# Shaping a nanobody against a bacterial glutaredoxin

The surface this nanobody covers on a bacterial glutaredoxin surrounds the target's Cys-Pro-Phe-Cys motif. An isoleucine, a proline and a phenylalanine form an exposed hydrophobic patch there, bordered by more polar loops and helices.

Target: MKIQIYTTQICPFCTAAKQLLSSKALPFDEIKVDNNPNLRAEMERLSGQYTVPQIWVSGSHVGGYTDLVECDRSGRLDAMLDD

Starting nanobody: EVQLVESGGGLVQAGDSLRLSCTASGRTSSIYLMAWFRQAPGKEREFVSVILLSLGITDYADSVRGRFSISADSAKNTVYLQMNSLKPEDTAVYYCAVSLGPDNGDVTQESAYDHWGQGTQVTVSS

This is the structural model for those sequences.
């Protein structure tokens, strides 16, 4: 899918991000990093961040929940997906 | 500053219910998350439940899922923890905590929270 989101099981901001994507009918791949230090390290390497969620759209790193909200509000999310 | 006051603790018997309250005062407009933690005698403080205030999204530790329910009353700057089917293992001091940041790390970790209450004792006798 064009969208990937790194999450943990107990993560209200991850839930909020997934709800935003679902509200726009946007499918995504969820990558859970709970008890998986290799995946957590990969997320940190790719994003430069320790926090979840971390979201990619069409191969470009968007950031966390508030970055996704701003990306959507600005129209950039829709633009990144129009291919 | 944000100040947090917990109330509603007490002594109950196994199987009973109890409702805890946590009221926030001060600069409360910055609060994004409110959470409950607990500390049993001789143990580290552990995550219980969290609510994301703007959207009402809740989550729970596995040990309390299905028995405890977190809710908020934004008009009163108050969060509640409804505790049903209490067990002796639930005996602890319960702490309220808040996070002021829009993106936080692991919400089950104490380091995710900026302000803490003084705690309220819950004792469940067998």
């Amino acid at each position: 899918m064009k969208i990937q989101i790194y999450t943990t099981q107990i993560c209200p901001f991850c839930t909020a991000a997934k709800q935003l994507l679902s509200s726009k009918a946007l499918p995504f791949d969820e990558i859970k990093v709970d008890n998986n230090p290799n995946l957590r390290a990969e997320m940190e390497r790719l994003s430069g961040q320790y926090t979840v969620p971390q979201i990619w759209v069409s191969g470009s790193h968007v950031g966390g929940y508030t970055d996704l909200v701003e990306c959507d509000r600005s129209g950039r999310l829709d633009a990144m997906l129009d291919d | 500053e944000v100040q947090l006051v917990e109330s509603g603790g007490g002594l109950v018997q196994a199987g009973d219910s109890l409702r805890l309250s946590c009221t926030a005062s001060g600069r409360t407009s910055s609060i994004y998350l409110m959470a409950w933690f607990r500390q049993a005698p001789g143990k580290e403080r552990e995550f219980v439940s969290v609510i994301l205030l703007s959207l009402g999204i809740t989550d729970y530790a596995d040990s309390v899922r299905g028995r405890f329910s977190i809710s908020a009353d934004s008009a009163k700057n108050t969060v509640y923890l409804q505790m049903n089917s209490l067990k002796p293992e639930d005996t602890a001091v319960y702490y309220c905590a808040v996070s002021l940041g829009p993106d936080n790390g692991d919400v089950t970790q104490e380091s995710a929270y900026d302000h803490w209450g003084q705690g309220t004792q819950v004792t469940v006798s067998s």

Every structure here, and every gain, loss or tie, is computed rather than measured. Numbering runs sequentially along each chain, without an antibody numbering scheme, and residues belong to the nanobody unless marked as the target's. Each design is compared with the working design, the best one so far.

## CDR3 and the hydrophobic patch

The first design is I57M+P102N+D103N+G105L. In CDR2, I57 rests on target P12, T15 and A16. In CDR3, P102 lies against target T66, D103 is near the like-charged target D67, and G105 grazes target T51. The combination is predicted to impair binding severely. No reliable pose emerges, so no one replacement can be blamed.

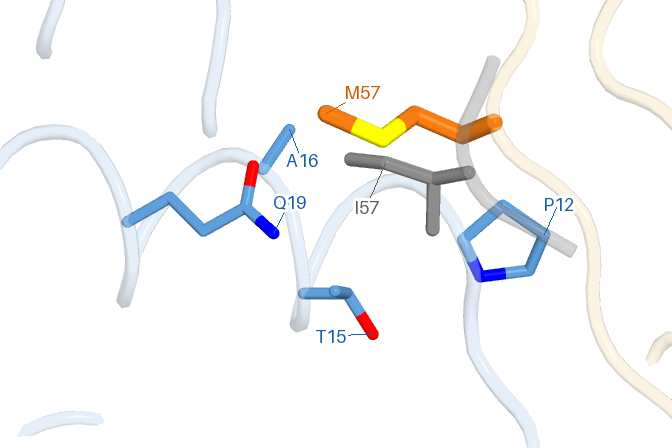
I57M beside target P12, T15, A16 and Q19, with the old side chain gray, the new one orange and the target's residues blue. In every panel, a dashed line is a polar contact in that particular model; the discussion ignores those that don't recur across predictions.

G101S adds a small side chain to a CDR3 residue that only brushes target F13. It is predicted to improve binding greatly and becomes the working design. Serine hardly touches F13 either, but its neighbors shift: D103 leaves target D67 for target T51, and the backbones of N104 and G105 hydrogen-bond to target V52 and R40, respectively. Serine is less flexible than glycine, so it may steady a useful loop shape.

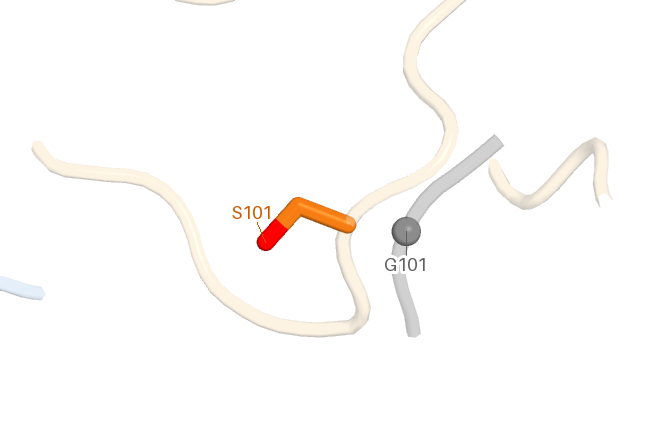
G101S, with no target residue close enough to be drawn.

T108I changes a CDR3 threonine that sits against target I10. This is expected to help, and it is carried forward. Isoleucine keeps the contact, and a fully nonpolar side chain probably suits that hydrophobic partner better. The loop also resettles: D103 moves from target T51 to hydrogen-bond with target T66, while the backbone bonds just gained by N104 and G105 disappear.

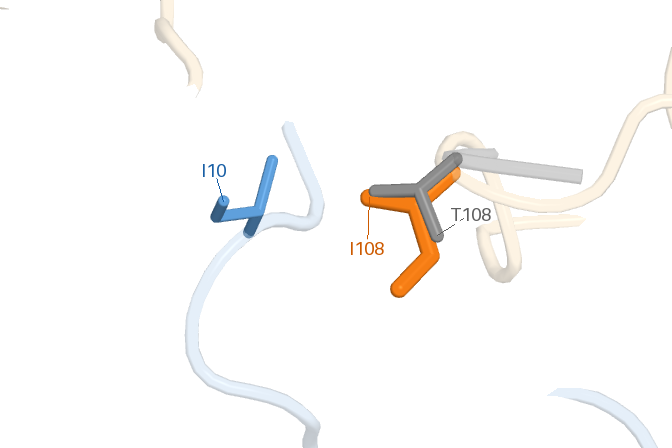
T108I next to target I10.

In L33P+L52P+P102F+I108L, the leucines of CDR1 and CDR2 start out covering target P12 and F13, P102 skims target F13 and T66, and I108 meets target I10. The set is expected to hurt badly, and the complex cannot be modelled with confidence. Prolines could both distort the backbone and remove hydrophobic cover, though their effect is not isolated.

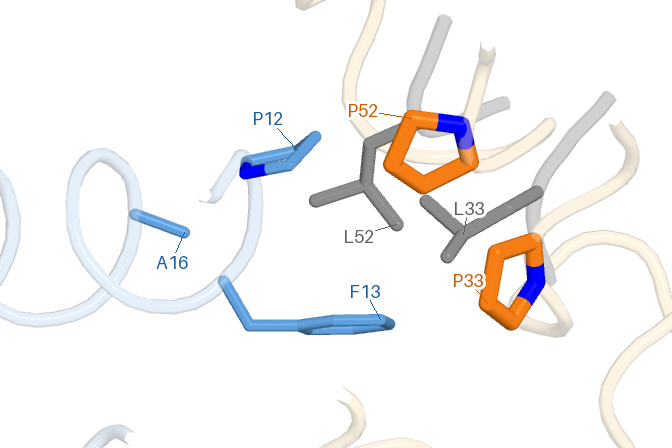
L52P and L33P with target P12, F13 and A16.

Y32M+V50W+S101W+D106Y comes next. Y32 in CDR1 leans on target F13, V50 in CDR2 contacts target P12, S101 is at the edge of target F13, and D106 in CDR3 forms a salt bridge with target R40. Predicted binding is heavily impaired, with no dependable pose. The new aromatic rings may be too bulky, and the salt bridge is no longer possible.

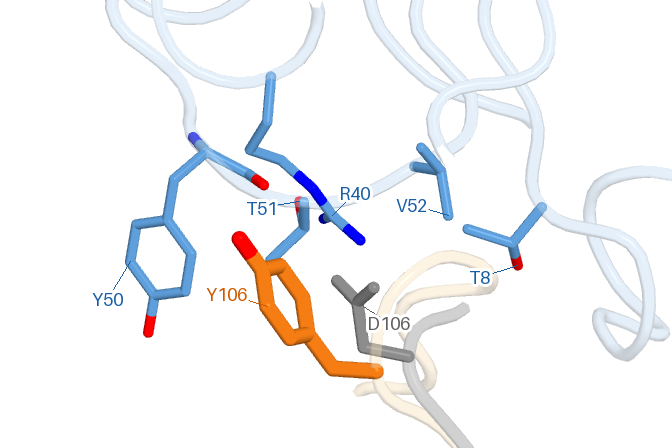
D106Y, laid onto the working design's pose, near target R40, Y50, T51 and V52.

## CDR3 along target R40 and the Y50 to V52 loop

Y32K+P102E+N104S+D106M alters the tyrosine on target F13, the proline grazing target F13 and T66, the asparagine against target T51 and the aspartate paired with target R40. It is expected to hurt. E102 reaches T66 as D103 stops packing there, K32 and S104 make only glancing contacts, and M106 lies against R40 without a charge to offer. Weaker packing and the lost salt bridge could both contribute.

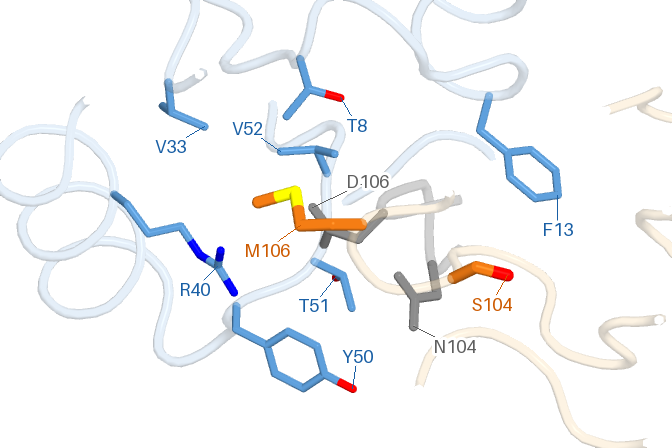
D106M and N104S among target F13, R40, Y50, T51 and V52.

L52H+L55F+S101V+G105Q replaces L52 over target P12 and F13, L55 on target A16, S101 beside target F13, and G105, whose backbone in the working design now hydrogen-bonds to that of target V52. Together these are predicted to impair binding sharply. Without a trustworthy pose, crowding in CDR3 and added polarity over the hydrophobic patch remain guesses.

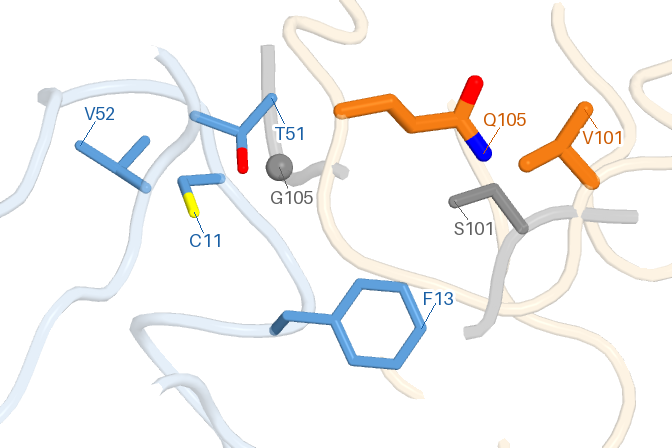
G105Q and S101V with target C11, F13, T51 and V52.

Y32N+D106H+Q109E+Y113W again changes the partners of target F13 and R40, along with two CDR3 residues that have no lasting target contact. This design is predicted to improve binding, and all four replacements enter the working design. H106 hydrogen-bonds to target R40 and the backbone of target Y50, and packs against target R40, Y50, T51 and V52. E109 takes over the salt bridge to R40, while N32 only grazes F13 and W113 stays off the target. The likely advantage is a division of labor, with histidine filling the site and glutamate supplying the charge, although the credit belongs to the set.

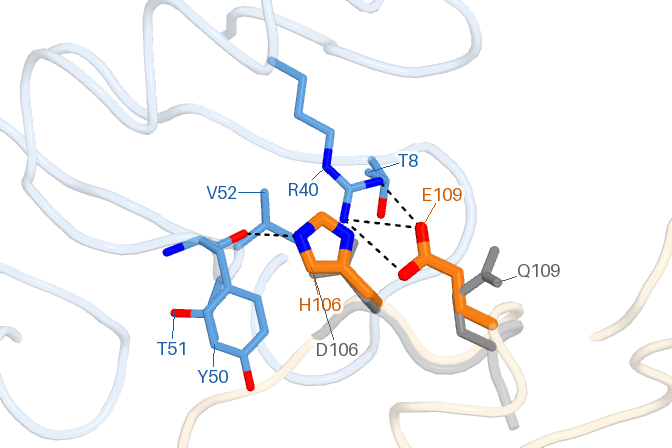
D106H and Q109E by target R40, Y50, T51 and V52.

H106R puts a longer, positive side chain in place of the histidine nestled between target R40 and the Y50 to V52 loop. It is expected to hurt a great deal. Arginine keeps the bond to target Y50 and gains a salt bridge with target E44, but it no longer packs on target T51 or V52, and E109 loses its bridge to R40. Placing a positive charge against R40 probably costs more than the new pair returns.

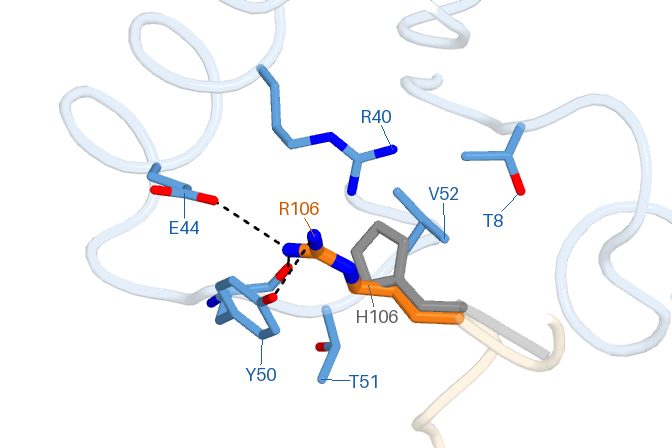
H106R near target R40, E44, Y50, T51 and V52.

S101G restores glycine where serine lightly touches target F13. The reversion is predicted to impair binding. Glycine has no steady contact, and D103 now packs against target Y65. So little direct contact is involved that an effect on loop shape remains the likelier explanation.

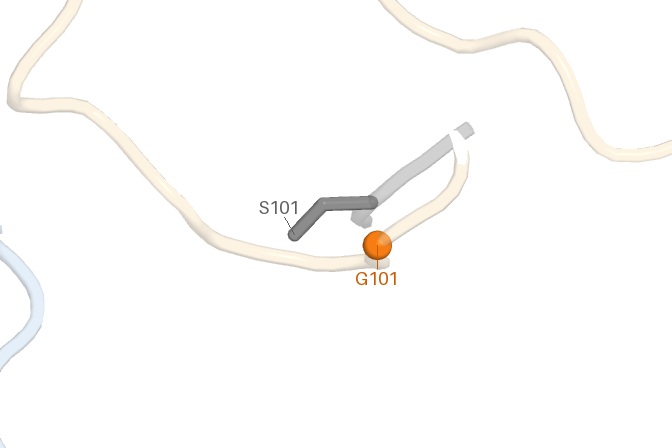
S101G, with no target residue near enough to appear.

N32Y+H106D+I108T+E109D affects the light contact with target F13, the histidine site by target R40, the packing on target I10 and the salt bridge to R40. Expect it to hurt binding. Y32 regains its F13 packing and T108 still meets I10. D106 bridges to R40 and bonds to the backbone of target V52, but lacks the histidine's broad packing. D109 has no steady partner, perhaps because it is shorter than glutamate.

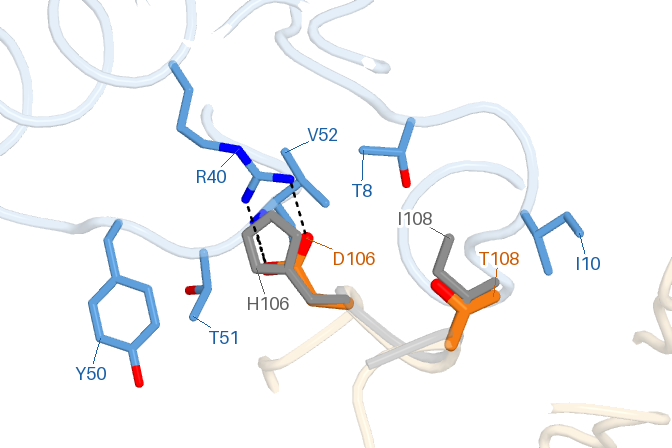
H106D and I108T with target I10, R40, Y50, T51 and V52.

## The helix contacts and the middle of CDR3

I57L swaps isomers at the CDR2 position resting on target P12, T15 and A16. Predicted binding is essentially unchanged, and the working design keeps isoleucine. Leucine holds on to T15 and A16 but not P12, suggesting some tolerance for shape in this hydrophobic contact.

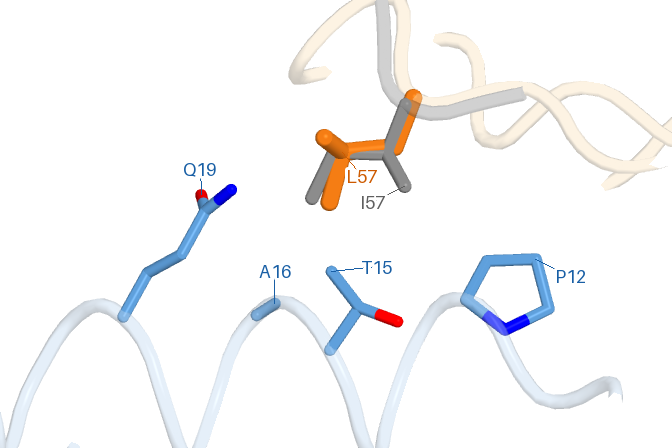
I57L against target P12, T15, A16 and Q19.

S29A+N32Y+H106D+I108T combines a CDR1 serine that makes no steady contact with the residues facing target F13, R40 and I10. A large impairment of binding is predicted. A29 stays off the target, Y32 packs on F13 and T108 on I10, but D106 finds no stable partner, possibly because it competes with the retained E109 for R40. The loop shifts too: N104 bonds to target V52, and D103 gives up its hydrogen bonds to target Y65 and T66 to lie on target T51.

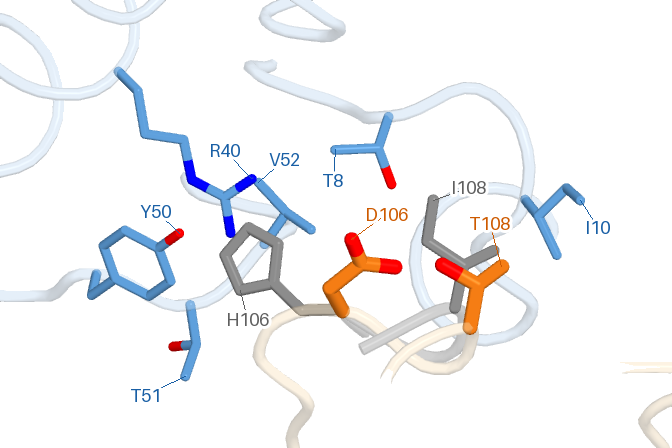
H106D and I108T beside target I10, R40, Y50, T51 and V52.

D103W replaces an aspartate that hydrogen-bonds to the backbone of target Y65 and T66 and to the T66 side chain, while sitting near the negative target D67. This is expected to hurt severely. Tryptophan merely brushes target T51, and G105 loses its backbone bond to target V52. The small carboxylate seems to anchor the loop, which apparently outweighs any repulsion from D67.

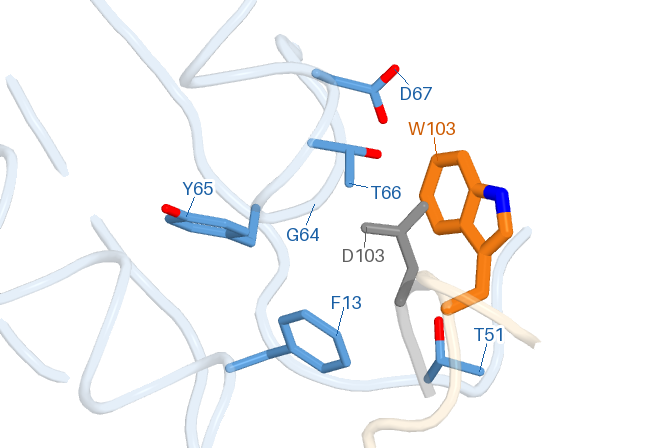
D103W with target T51, G64, Y65, T66 and D67.

G105D adds an acidic side chain where the nanobody's backbone pairs with that of target V52. It is predicted to impair binding strongly. The new contacts look attractive: D105 bridges to target R40, packs on target T51 and V52 and bonds to the V52 backbone, while I57 reaches target Q19. However, D103 loses its hydrogen bonds to target Y65 and T66, so accommodating the side chain probably displaces that anchor.

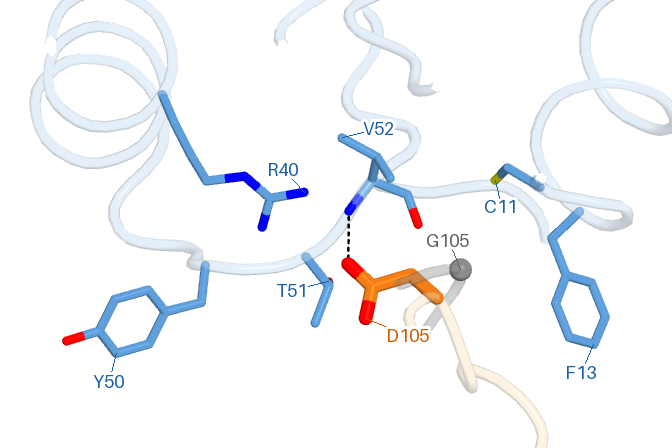
G105D among target C11, F13, R40, Y50, T51 and V52.

## Across the hydrophobic patch and the neighboring loop

L33A+L52P+P102W+H106N changes both leucines over target P12 and F13, the proline skimming target F13, Y65 and T66, and the histidine by target R40. The expectation is that it hurts considerably. A33 loses contact and P52 keeps only P12, although L55 picks up F13 and Y65, and W102 lies on T66. N106 retains the hydrogen bonds to R40 and target Y50 without the packing, and N104 leaves target T51. Thinner packing in both regions is a plausible cause.

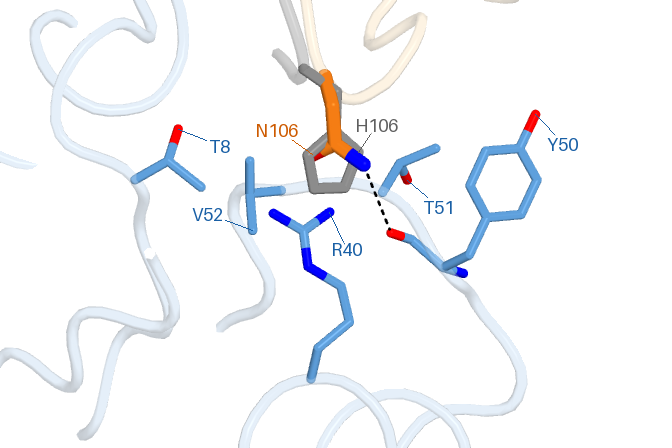
H106N near target R40, Y50, T51 and V52.

N32Y+H106D+E109Y+W113Y involves the asparagine grazing target F13, both partners of target R40 and a tryptophan off the interface. It is predicted to impair binding. Y32 packs on F13 and D106 bridges to R40, while neither Y109 nor Y113 holds a contact. With I108 retained this time, the result suggests that aspartate alone serves R40 less well than the histidine and glutamate together.

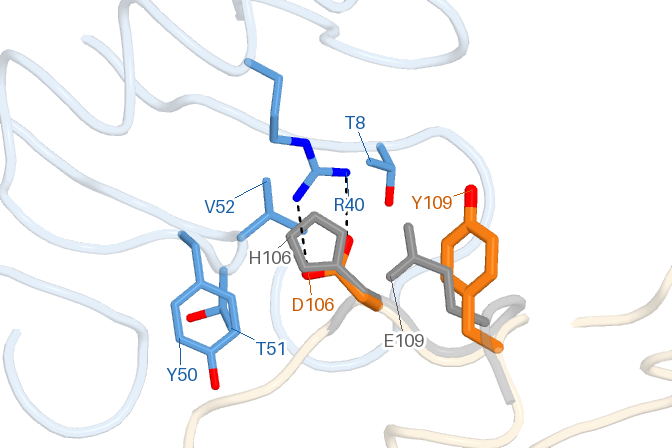
H106D and E109Y with target R40, Y50, T51 and V52.

G105L tries a hydrophobic side chain at the glycine bonded to the backbone of target V52. Here the replacement is expected to hurt greatly. The backbone bond disappears, and leucine makes only faint contact with target T51 and V52. Since aspartate also fares poorly, the position probably needs glycine's small size or backbone freedom.

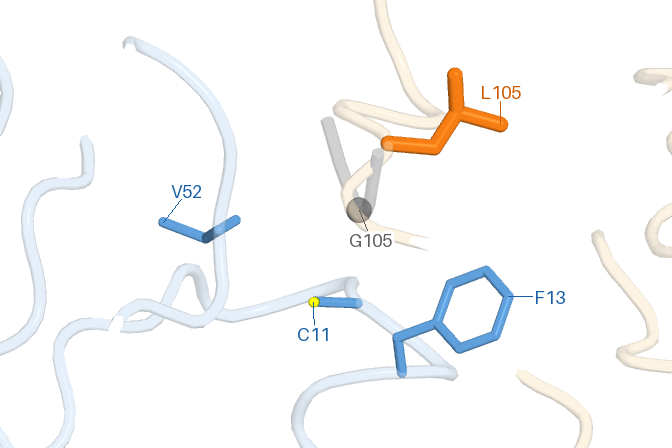
G105L beside target C11, F13 and V52.

V50G removes the CDR2 side chain that sits against target P12. Binding is predicted to be greatly impaired, and no convincing pose remains. Glycine may leave a cavity at the hydrophobic patch or loosen the strand that supports it.

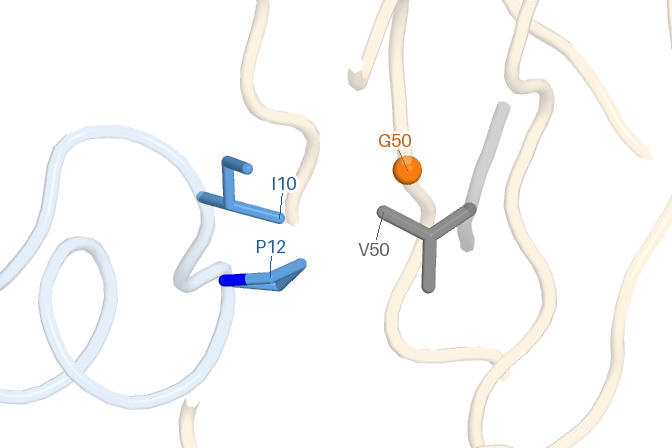
V50G near target I10 and P12.

## What this target wants from a binder

The best design overall carries Y32N+G101S+D106H+T108I+Q109E+Y113W. It has a confidently modelled interface and is predicted to improve binding greatly over the start.

Final nanobody: EVQLVESGGGLVQAGDSLRLSCTASGRTSSINLMAWFRQAPGKEREFVSVILLSLGITDYADSVRGRFSISADSAKNTVYLQMNSLKPEDTAVYYCAVSLSPDNGHVIEESAWDHWGQGTQVTVSS

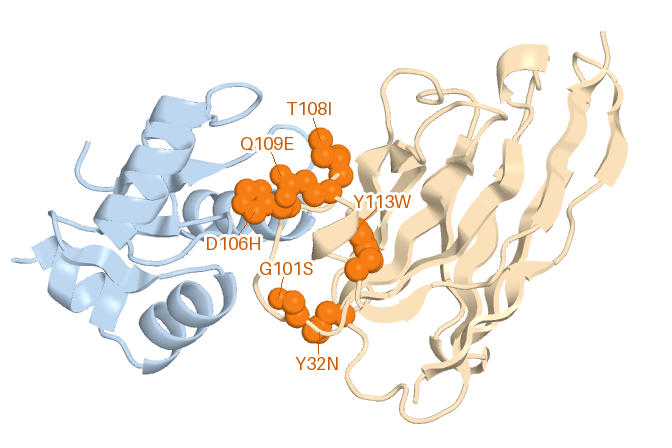
The whole final complex, with the target pale blue, the nanobody pale orange and the side chains that differ from the start as orange spheres.

The predictions favor hydrophobic cover over the target's exposed patch. L33 and L52 cover target P12 and F13, V50 meets P12, and V107 spans P12 and target I10. Framework F47 and CDR2 D59 also lie against I10, where isoleucine at 108 is preferred to threonine. Position 57 accepts isoleucine or leucine.

In CDR3, they favor serine at 101, probably for loop shape, aspartate at 103 to hydrogen-bond with target Y65 and T66, and glycine at 105 to pair with the backbone of target V52. Around target R40, the favored arrangement is a histidine at 106 that both packs and hydrogen-bonds, with glutamate at 109 for the salt bridge. N32 and W113 come along with that pair and have no demonstrated benefit of their own.

The predictions argue against stripping the side chain from position 50, putting a large aromatic at 103, adding a side chain at 105, or placing arginine at 106 beside target R40. Even a new salt bridge is expected to be a poor trade here when it displaces the contacts that hold CDR3 in place.